The target is tRNA 2-thiouridine synthesizing protein A from Rhodospirillales, possibly one domain of it: MKGLHCPLPILRTRALLDKMAEGEEVIVYATDPASIIDFKHFCNTTDNVLLANETRGEVFVYHIRRGASAA
The binder is a nanobody, numbered here sequentially along its chain, and its starting sequence is: QVQLQESGGGSVQAGGSLRLSCVASGSIDDLEYLDWYRQAPGKQRELVAGIFKDVLRSYGDFVKGRFTISRDNAKNTVYLQMDSLKPEDTAVYYCAADEDGEAGFSPDYWGHGTQVTVSS

Here is the predicted structure of the unmutated complex.
């Protein structure tokens, strides 16, 4: 799998969320500004919910709730 | 091949601090995908924190800013600094790693675990 087809931060976050129960929440800190678009797209195309996102200097913070679908 | 060894567990009073360490040996590239999990008696194993290079860090919501994951590449070591500990944090803490470049849900390597006990 190429990184351009599935960004590694998204792949890793999906793997983490898949191990979580529905409704559990995780806080993710990323350093890549492209991650904003990537995480919004990921949550828009899955049942996982982007509850909030924030930029703190060079760090991007995402608050995500595990949705009903594992995939 | 990667081998993981946790240390730094022990007994502490509520409100106290501990620092867990996970030393990796073997392929150093696998250190880029490291997580801490915990499991209390009668409960399912849960994600505490994860680190991916200098790109991504994650924490279970229950952490509430009390724990910090970090790494020291020179020592092939990942740390979990645990502050403001509560009795609910009592569990066995496991270090886990994925191989670099492999897509997968489950970690490929697990340590043996280190016990953390928090007394009220």
């Amino acid at each position: 799998m190429k990184g351009l087809h599935c960004p590694l931060p998204i792949l890793r976050t999906r793997a983490l969320l898949d191990k979580m129960a529905e409704g559990e929440e995780v806080i993710v800190y990323a350093t890549d500004p492209a991650s904003i678009i990537d995480f919004k797209h990921f949550c828009n195309t899955t049942d996982n919910v982007l509850l909030a996102n924030e930029t703190r200097g060079e760090v991007f913070v995402y608050h995500i709730r595990r949705g009903a679908s594992a995939a | 091949q990667v081998q993981l060894q946790e240390s730094g567990g022990g007994s502490v009073q509520a409100g106290g601090s501990l620092r867990l360490s996970c030393v990796a040996s073997g392929s150093i590239d696998d250190l880029e995908y490291l997580d801490w999990y915990r499991q209390a008696p009668g409960k399912q194993r849960e994600l505490v924190a994860g680190i991916f290079k200098d790109v991504l860090r994650s924490y279970g919501d229950f952490v509430k800013g009390r724990f910090t994951i970090s790494r020291d590449n020179a020592k092939n070591t990942v740390y979990l600094q645990m502050d403001s500990l509560k009795p609910e944090d009592t569990a066995v803490y496991y270090c886990a790693a994925d191989e670099d470049g492999e897509a997968g849900f489950s970690p490929d390597y697990w340590g043996h675990g280190t016990q953390v006990t928090v007394s009220s």

Every structure and outcome below is computed, not measured: the effect of each sequence change is inferred from how a structure prediction model scores the interface.

## Step 1: p.Asp35Glu/p.Asp98Trp

Asp35 lies in the binder's first variable loop (CDR1) and Asp98 in its third (CDR3). In the parent sequence, each forms a salt bridge with the target's Arg12. One substitution lengthens the acid; the other replaces an acid with a large aromatic ring.

The pair is inferior by the score, and the parent sequence stays. The model does not settle on a placement for the variant, so its new contacts are unknown. Trp98 cannot offer Arg12 a negative charge, which probably hurts, but the two substitutions are not separated here.

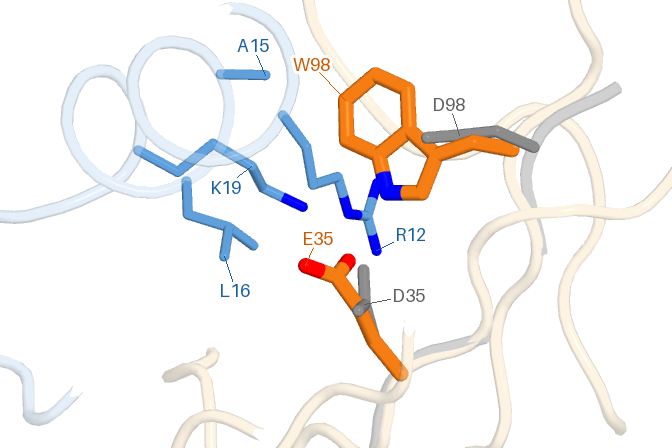
p.Asp35Glu and p.Asp98Trp near target residues Arg12, Ala15, Leu16 and Lys19, with the old side chains gray, the new ones orange and the target blue. The close-ups each come from a single predicted structure, whose polar contacts are dashed; a bond that most other predictions lack is treated as absent in the text.

## Step 2: p.Tyr59Val/p.Phe105Asp

Tyr59, at the end of the second variable loop (CDR2), pairs backbone to backbone with the target's Ile27 and rests its ring on the target's Tyr29. Phe105, in CDR3, lies against the target's Ala15. The substitutions bring in a small aliphatic side chain and an acid.

By the score this variant is inferior, so neither substitution is carried forward. Its placement is again uncertain. A plausible reason is that both positions lose an aromatic side chain that had a surface to cover, though the share of each is unknown.

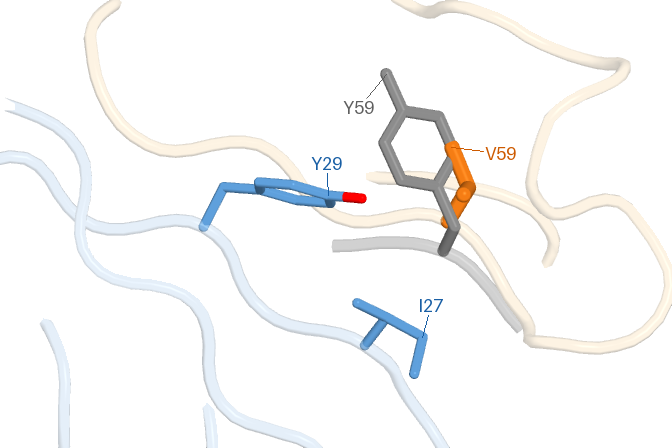
p.Tyr59Val beside target residues Ile27 and Tyr29.

## Step 3: p.Asp98Asn/p.Phe105Ile

The parent sequence still has Asp98 bridged to the target's Arg12 and Phe105 against Ala15. Asn98 is close to aspartate in size but has no charge; Ile105 is greasy but not aromatic.

The result is inferior by the score, and the parent sequence is kept. No reliable contacts can be read for the new residues. Since asparagine nearly matches aspartate in size, the missing charge opposite Arg12 is a likely contributor, with Ile105 as a possible second one.

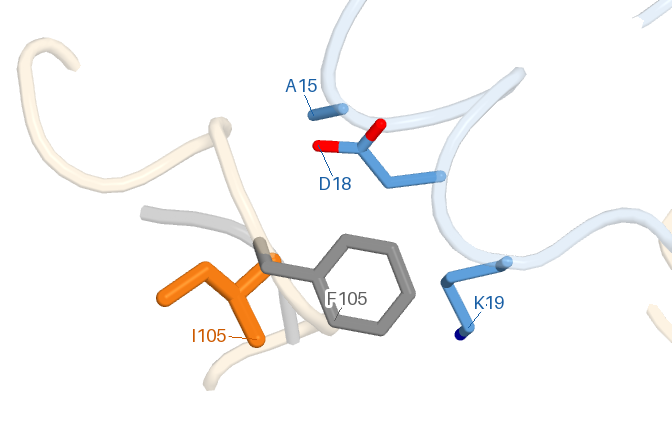
p.Phe105Ile near target residues Ala15, Asp18 and Lys19.

## Step 4: p.Asp98Lys/p.Phe105Tyr

The same two CDR3 positions change again. Lys98 replaces the acid facing the target's Arg12 with a base, while Tyr105 keeps the ring that lies against Ala15 and adds a hydroxyl group.

This pair, too, is inferior by the score and is dropped. The modelled placement is not dependable enough to describe new contacts. A positive lysine near a positive arginine should be repelled rather than attracted, which may explain much of the loss; Tyr105 cannot be judged from this step.

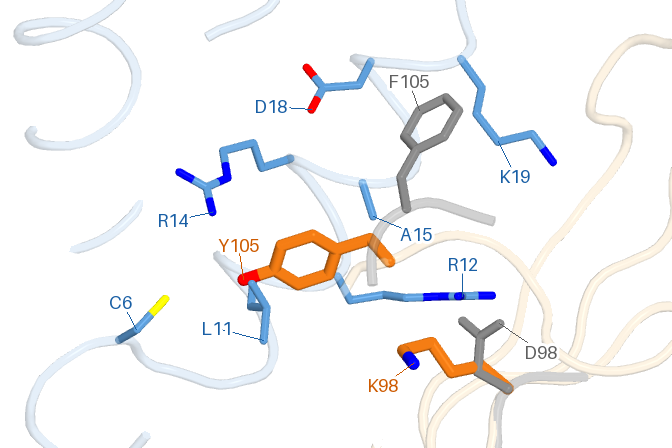
p.Asp98Lys and p.Phe105Tyr near target residues Cys6, Leu11, Arg12, Arg14, Ala15, Asp18 and Lys19.

## Step 5: p.Tyr33Lys/p.Arg57Lys

Tyr33, in CDR1, lies over the target's Arg12. Arg57, in CDR2, pairs through its backbone with the target's Tyr29. Both become lysine, which adds a charge at position 33 and preserves one at position 57.

The variant is inferior by the score; the parent sequence is unchanged. Where the new side chains go is unclear, because the model gives no firm placement. Lys33 would put a second positive charge near Arg12, a plausible cost, but Lys57 may also matter.

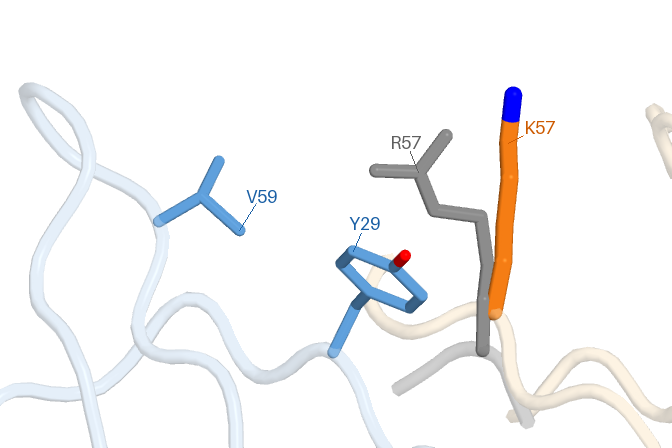
p.Arg57Lys near target residues Tyr29 and Val59.

## Step 6: p.Ser58Ile

Ser58 sits in CDR2, facing a greasy patch of the target. It makes only slight contact with Leu16, Val26, Ile27 and Val28. The substitution exchanges a small polar side chain for a larger, branched hydrophobic one.

By the score, p.Ser58Ile is superior, and it joins the parent sequence. Ile58 now presses against Thr13, Leu16, Val26 and Val28 of the target. As the only change, it can be credited with the gain, probably because it covers hydrophobic surface that serine is too small to fill.

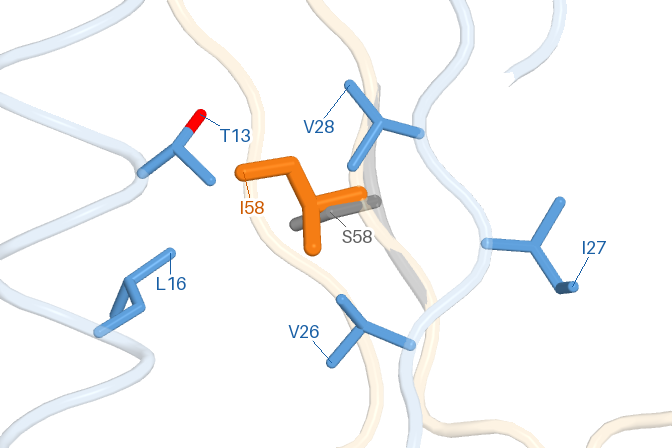
p.Ser58Ile against target residues Thr13, Leu16, Val26, Ile27 and Val28.

## Step 7: p.Leu56Met/p.Arg57Met

Leu56, in CDR2, lies against the target's Pro9, Arg12 and Val28. Its neighbour Arg57 contributes backbone pairing with Tyr29. Both become methionine, a flexible, uncharged side chain.

The double substitution is superior by the score and is carried forward. Met56 holds the same contacts as leucine. Met57 keeps the backbone pairing and adds side-chain packing against Tyr29. Nearby, Val55 gains a further backbone hydrogen bond to Thr31, while Ile58 gives up Thr13. The new hydrophobic contact at 57 may help, but the step does not divide the gain between the two methionines.

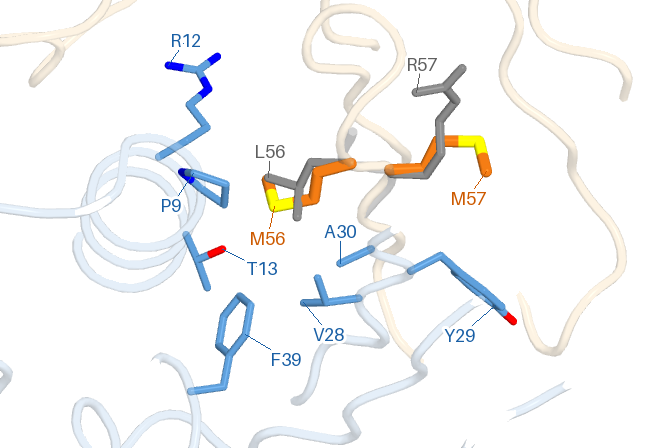
p.Leu56Met and p.Arg57Met near target residues Pro9, Arg12, Thr13, Val28, Tyr29, Ala30 and Phe39.

## Step 8: p.Glu32Leu/p.Asp98Phe

Glu32, in CDR1, has no steady contact with the target. Asp98 still makes its salt bridge with Arg12. The substitutions remove both negative charges and introduce hydrophobic side chains.

This variant is far inferior by the score, so the parent sequence remains as it was. Leu32 only grazes the target's Leu8, and Phe98 stacks against Arg12 without a salt bridge. The side chains of Tyr33 and Tyr37 gain hydrogen bonds, to the backbone of Leu8 and to Arg12 respectively, and Glu46 no longer sits near the like-charged Glu24. These apparent gains do not rescue the score; the lost charge pairing at 98 is a likely cause, though not one isolated here.

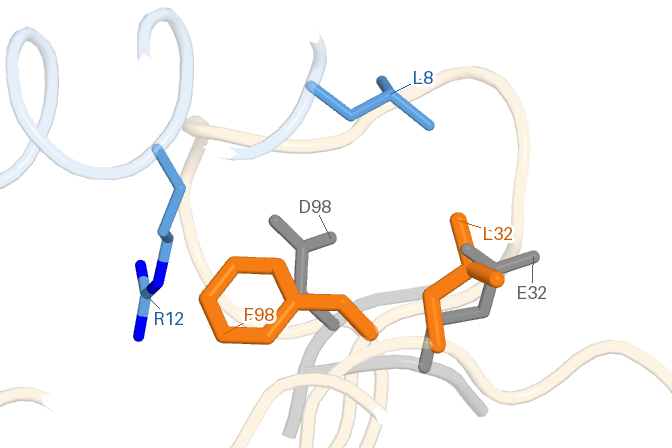
p.Glu32Leu and p.Asp98Phe near target residues Leu8 and Arg12.

## Step 9: p.Tyr33Gln/p.Val55Gln/p.Tyr59Trp

Three positions change together. Tyr33 covers the target's Arg12; Val55 makes backbone hydrogen bonds with Thr31; Tyr59 pairs with the backbone of Ile27 and lies on Tyr29. Two become polar glutamine, and the third exchanges one aromatic side chain for a bulkier one.

The triple substitution is far inferior by the score and is not retained. Its placement is too uncertain for contacts to be assigned. Trp59 is still aromatic, so loss of a ring cannot be the problem there; its extra bulk might be, but any of the three could carry the cost.

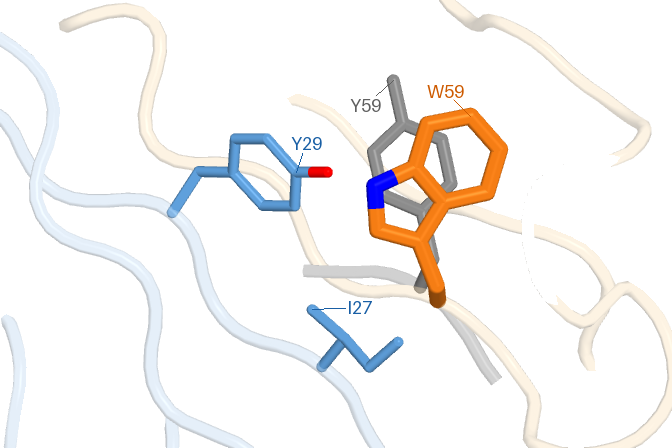
p.Tyr59Trp beside target residues Ile27 and Tyr29.

## Step 10: p.Asp98Phe

This step places phenylalanine at position 98 alone, leaving Glu32 intact. The residue it replaces is the CDR3 aspartate bridged to the target's Arg12.

On its own, p.Asp98Phe is inferior by the score, and Asp98 stays. Phe98 lies against Arg12, so contact is kept but the salt bridge is gone. The simplest inference is that packing a ring there does not repay the lost charge pairing. The loss is smaller than when Leu32 is also present, which hints that Leu32 adds a cost of its own.

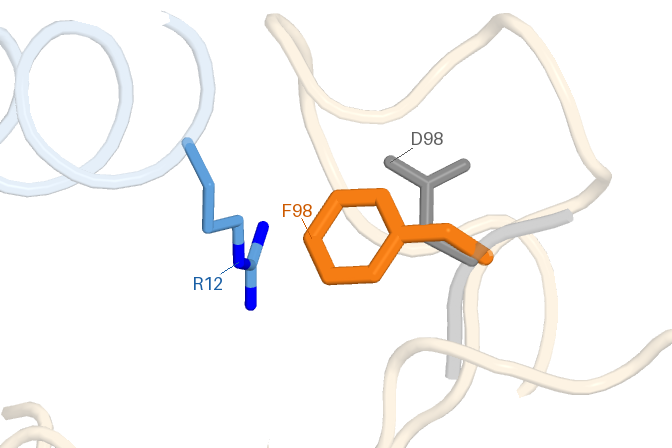
p.Asp98Phe beside target residue Arg12.

## Step 11: p.Tyr33Gly/p.Leu34Met/p.Asp108Glu

Tyr33 lies over the target's Arg12, while Leu34, next to it in CDR1, has no steady contact. Asp108, late in CDR3, also stands clear of the target. The substitutions remove a large side chain, exchange one hydrophobic residue for another, and lengthen an acid.

The combination is superior by the score, and all three substitutions enter the parent sequence. Gly33 and Met34 merely brush Arg12, and Glu108 remains out of contact. Phe52, in CDR2, now packs against Arg12, while Val55 loses its additional backbone hydrogen bond to Thr31 but keeps the paired one. Removing the bulk of Tyr33 may make room for Phe52, though the gain belongs to the trio as tested.

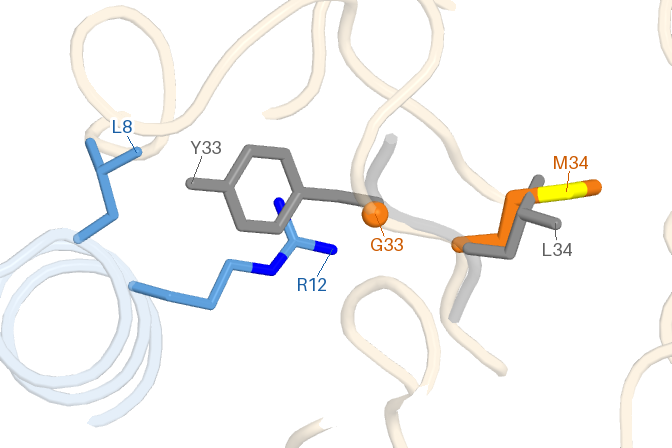
p.Tyr33Gly and p.Leu34Met near target residues Leu8 and Arg12.

## Step 12: p.Glu102Gly/p.Pro107Asn

Both residues belong to CDR3. Glu102 lightly touches the target's Leu8 and Leu11, and Pro107 rests against Lys19. Glycine removes the first side chain altogether; asparagine makes the second polar.

The pair proves superior by the score and is carried forward. Neither Gly102 nor Asn107 has a steady contact with the target, so the contacts do not explain the improvement. Removing a charged side chain from beside two leucines might help, but that is only a possibility.

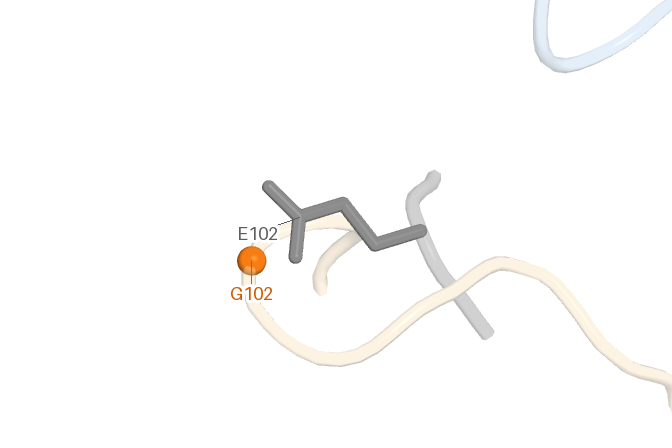
p.Glu102Gly, with no target residue close enough to be drawn.

## Step 13: p.Asp54Gly/p.Ile58Phe

Asp54, in CDR2, only skims the target's Thr31. Ile58 is seated against Leu16, Val26 and Val28. One substitution deletes a side chain; the other puts an aromatic ring in place of a branched aliphatic group.

By the score the variant is inferior, and Ile58 and Asp54 remain. Phe58 reaches more of the target, adding Arg12 and Thr13, while Gly54 touches nothing steadily. Around them, Leu47 loses Leu16, and Met56 leaves Arg12 and Val28 for Phe39. Asp98 gains a salt bridge with Lys19. The larger ring may disturb its neighbours more than its own contacts repay, although Gly54 could contribute.

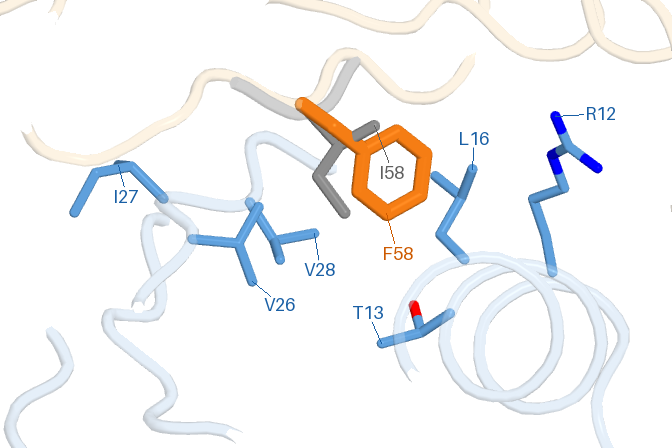
p.Ile58Phe against target residues Arg12, Thr13, Leu16, Val26, Ile27 and Val28.

## Step 14: p.Asp35Ala

Asp35 still makes its CDR1 salt bridge with the target's Arg12. Alanine shortens it to a small, uncharged stub, with no other change in the sequence.

The single substitution is far inferior by the score, so Asp35 is kept. Ala35 has no steady contact. Glu32 picks up a salt bridge with Arg12 and Phe105 packs against Leu16, but Asp98 loses its own bridge, Phe52 leaves Leu8, and Val55 loses its backbone pairing with Thr31. Alanine probably fails because it supplies neither charge nor enough bulk to make another contact.

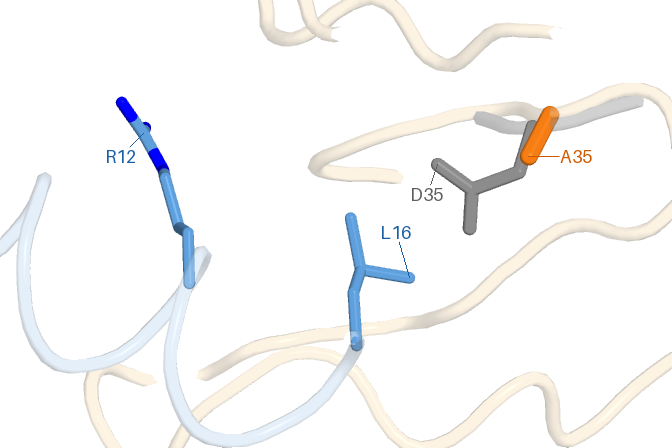
p.Asp35Ala near target residues Arg12 and Leu16.

## Step 15: p.Tyr59Ile

Tyr59 pairs with the backbone of the target's Ile27 and covers Tyr29 with its ring. Isoleucine is still hydrophobic, but smaller and not aromatic.

Alone, p.Tyr59Ile is far inferior by the score, and the tyrosine stays. The backbone pairing survives, while the side chain now meets Ile27 instead of Tyr29; Lys64 also moves against Ile27. With the pairing intact, the lost aromatic contact with Tyr29 is the likeliest reason.

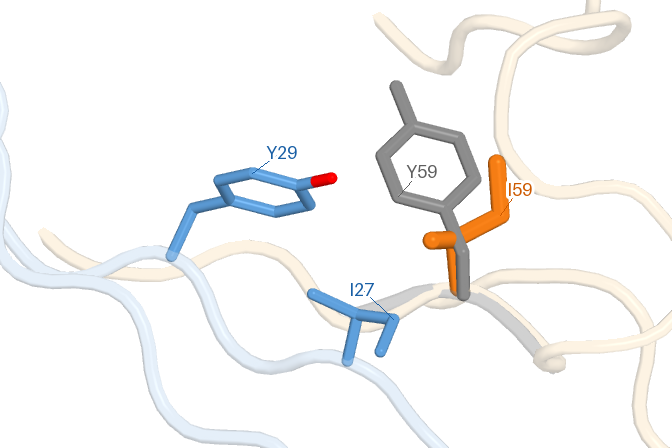
p.Tyr59Ile beside target residues Ile27 and Tyr29.

## Step 16: p.Met34Tyr

Met34, in CDR1, makes only marginal contact with the target's Arg12. Tyrosine brings a larger, aromatic side chain to that edge.

The variant is level with the parent sequence by the score, and Met34 is retained. Tyr34 also just grazes Arg12. A side chain with so little contact before and after probably has little influence on the predicted interface.

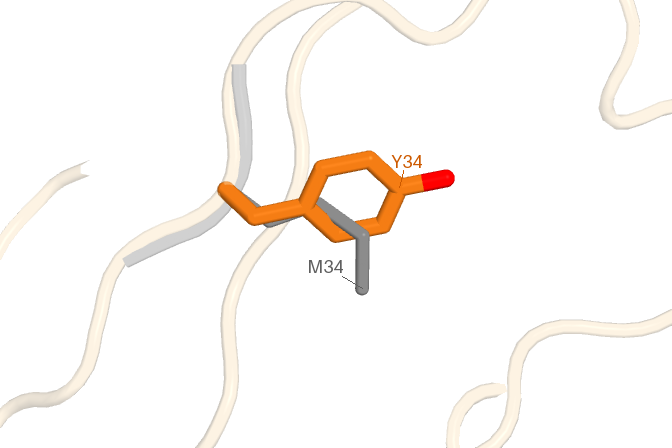
p.Met34Tyr, with no target residue close enough to be drawn.

## Step 17: p.Asp35Leu/p.Phe105Tyr

Asp35 bridges to the target's Arg12, and Phe105 now lies against Leu11. Leucine replaces the acid with a hydrophobic side chain; tyrosine adds a hydroxyl group to the ring.

The score finds no real difference from the parent sequence, which stays in place. Leu35 packs against Leu16, as does Phe52, while Tyr105 only brushes Arg12. Unlike alanine, leucine is large enough to make a hydrophobic contact, which may offset the lost salt bridge. The partner substitution leaves that balance uncertain.

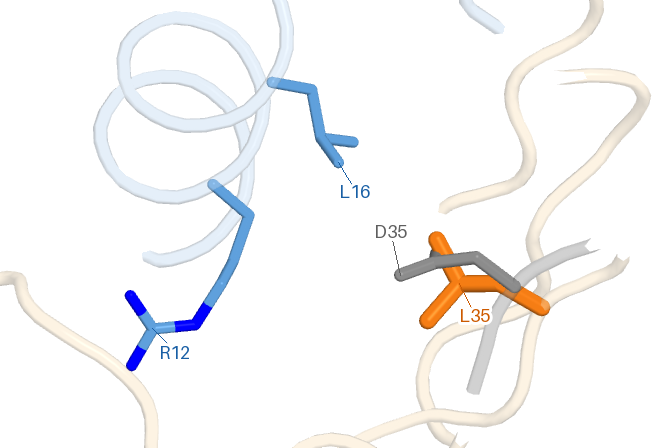
p.Asp35Leu near target residues Arg12 and Leu16.

## Step 18: p.Phe52Tyr/p.Ile58Phe

Phe52 sits in CDR2 against the target's Leu8 and Arg12, and Ile58 occupies the patch formed by Leu16, Val26 and Val28. The pair adds a hydroxyl group at 52 and a ring at 58.

Together they are far inferior by the score, and neither is adopted. Tyr52 keeps Arg12 but loses Leu8. Phe58 again adds Arg12 and Thr13, while Met56 gives up Arg12 and Val28 for Ala30, and Asp98 gains a salt bridge with Lys19. Crowding by Phe58 and a poorer fit of the polar hydroxyl near Leu8 are both plausible, but not separable.

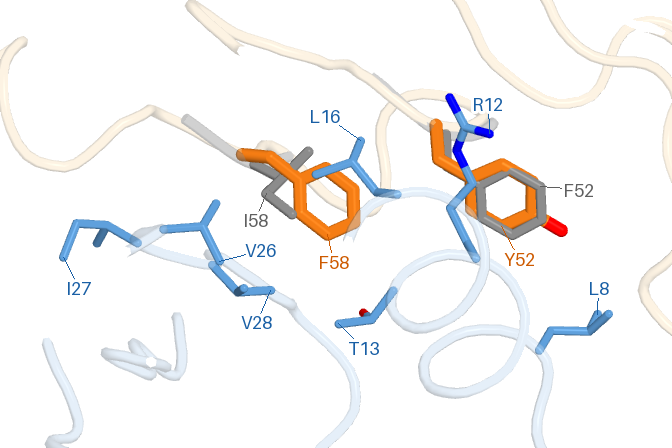
p.Phe52Tyr and p.Ile58Phe near target residues Leu8, Arg12, Thr13, Leu16, Val26, Ile27 and Val28.

## The best design

The best design is the parent sequence as it stands after step 12. It carries p.Tyr33Gly, p.Leu34Met, p.Leu56Met, p.Arg57Met, p.Ser58Ile, p.Glu102Gly, p.Pro107Asn and p.Asp108Glu, and is far superior to the starting sequence by the score: QVQLQESGGGSVQAGGSLRLSCVASGSIDDLEGMDWYRQAPGKQRELVAGIFKDVMMIYGDFVKGRFTISRDNAKNTVYLQMDSLKPEDTAVYYCAADEDGGAGFSNEYWGHGTQVTVSS

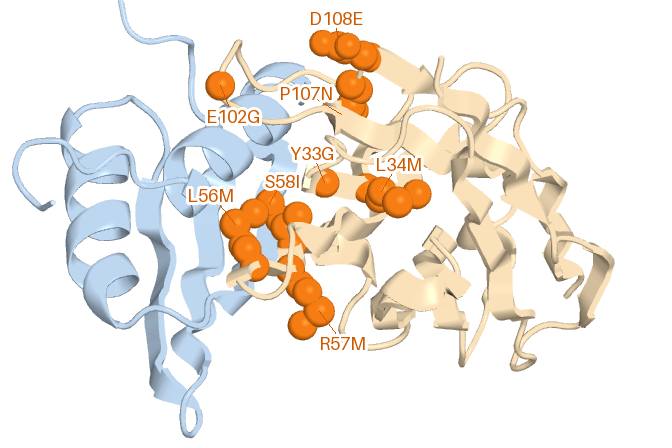
The whole final complex, with the target pale blue, the binder pale orange and the side chains that differ from the start shown as orange spheres.

## What this target wants from a binder

The predictions favor a negative charge at binder position 98, facing the target's Arg12. Phenylalanine alone is worse there, and tryptophan, asparagine and lysine all occur in losing pairs. Position 35 is less strict: aspartate suits it and alanine is poor, but leucine, tested with Tyr105, holds level.

Along CDR2, the target's strand wants backbone pairing and well-fitted hydrophobic side chains. Isoleucine at 58 suits the patch of Leu16, Val26 and Val28; phenylalanine there appears only in losing pairs. Tyrosine at 59 is favored over isoleucine, and neither valine nor tryptophan does well in combination. Methionines at 56 and 57 are favored as a pair. Phenylalanine at 52 is worth keeping, though its tyrosine variant is never tested alone.

At 33, glycine belongs to a winning trio, while lysine and glutamine appear in losing combinations. Position 34 tolerates methionine or tyrosine. Glycine at 102 and asparagine at 107 are favored together, for reasons the contacts leave open. At 105, an aromatic side chain is a sensible default: aspartate and isoleucine appear only in losing pairs, and tyrosine has mixed company.

The main things to avoid are neutral or positive side chains at 98, an undersized residue at 35, loss of the aromatic ring at 59, and extra bulk at 58. More contact is not enough by itself: Phe58 touches more of the target, yet both variants carrying it fall behind.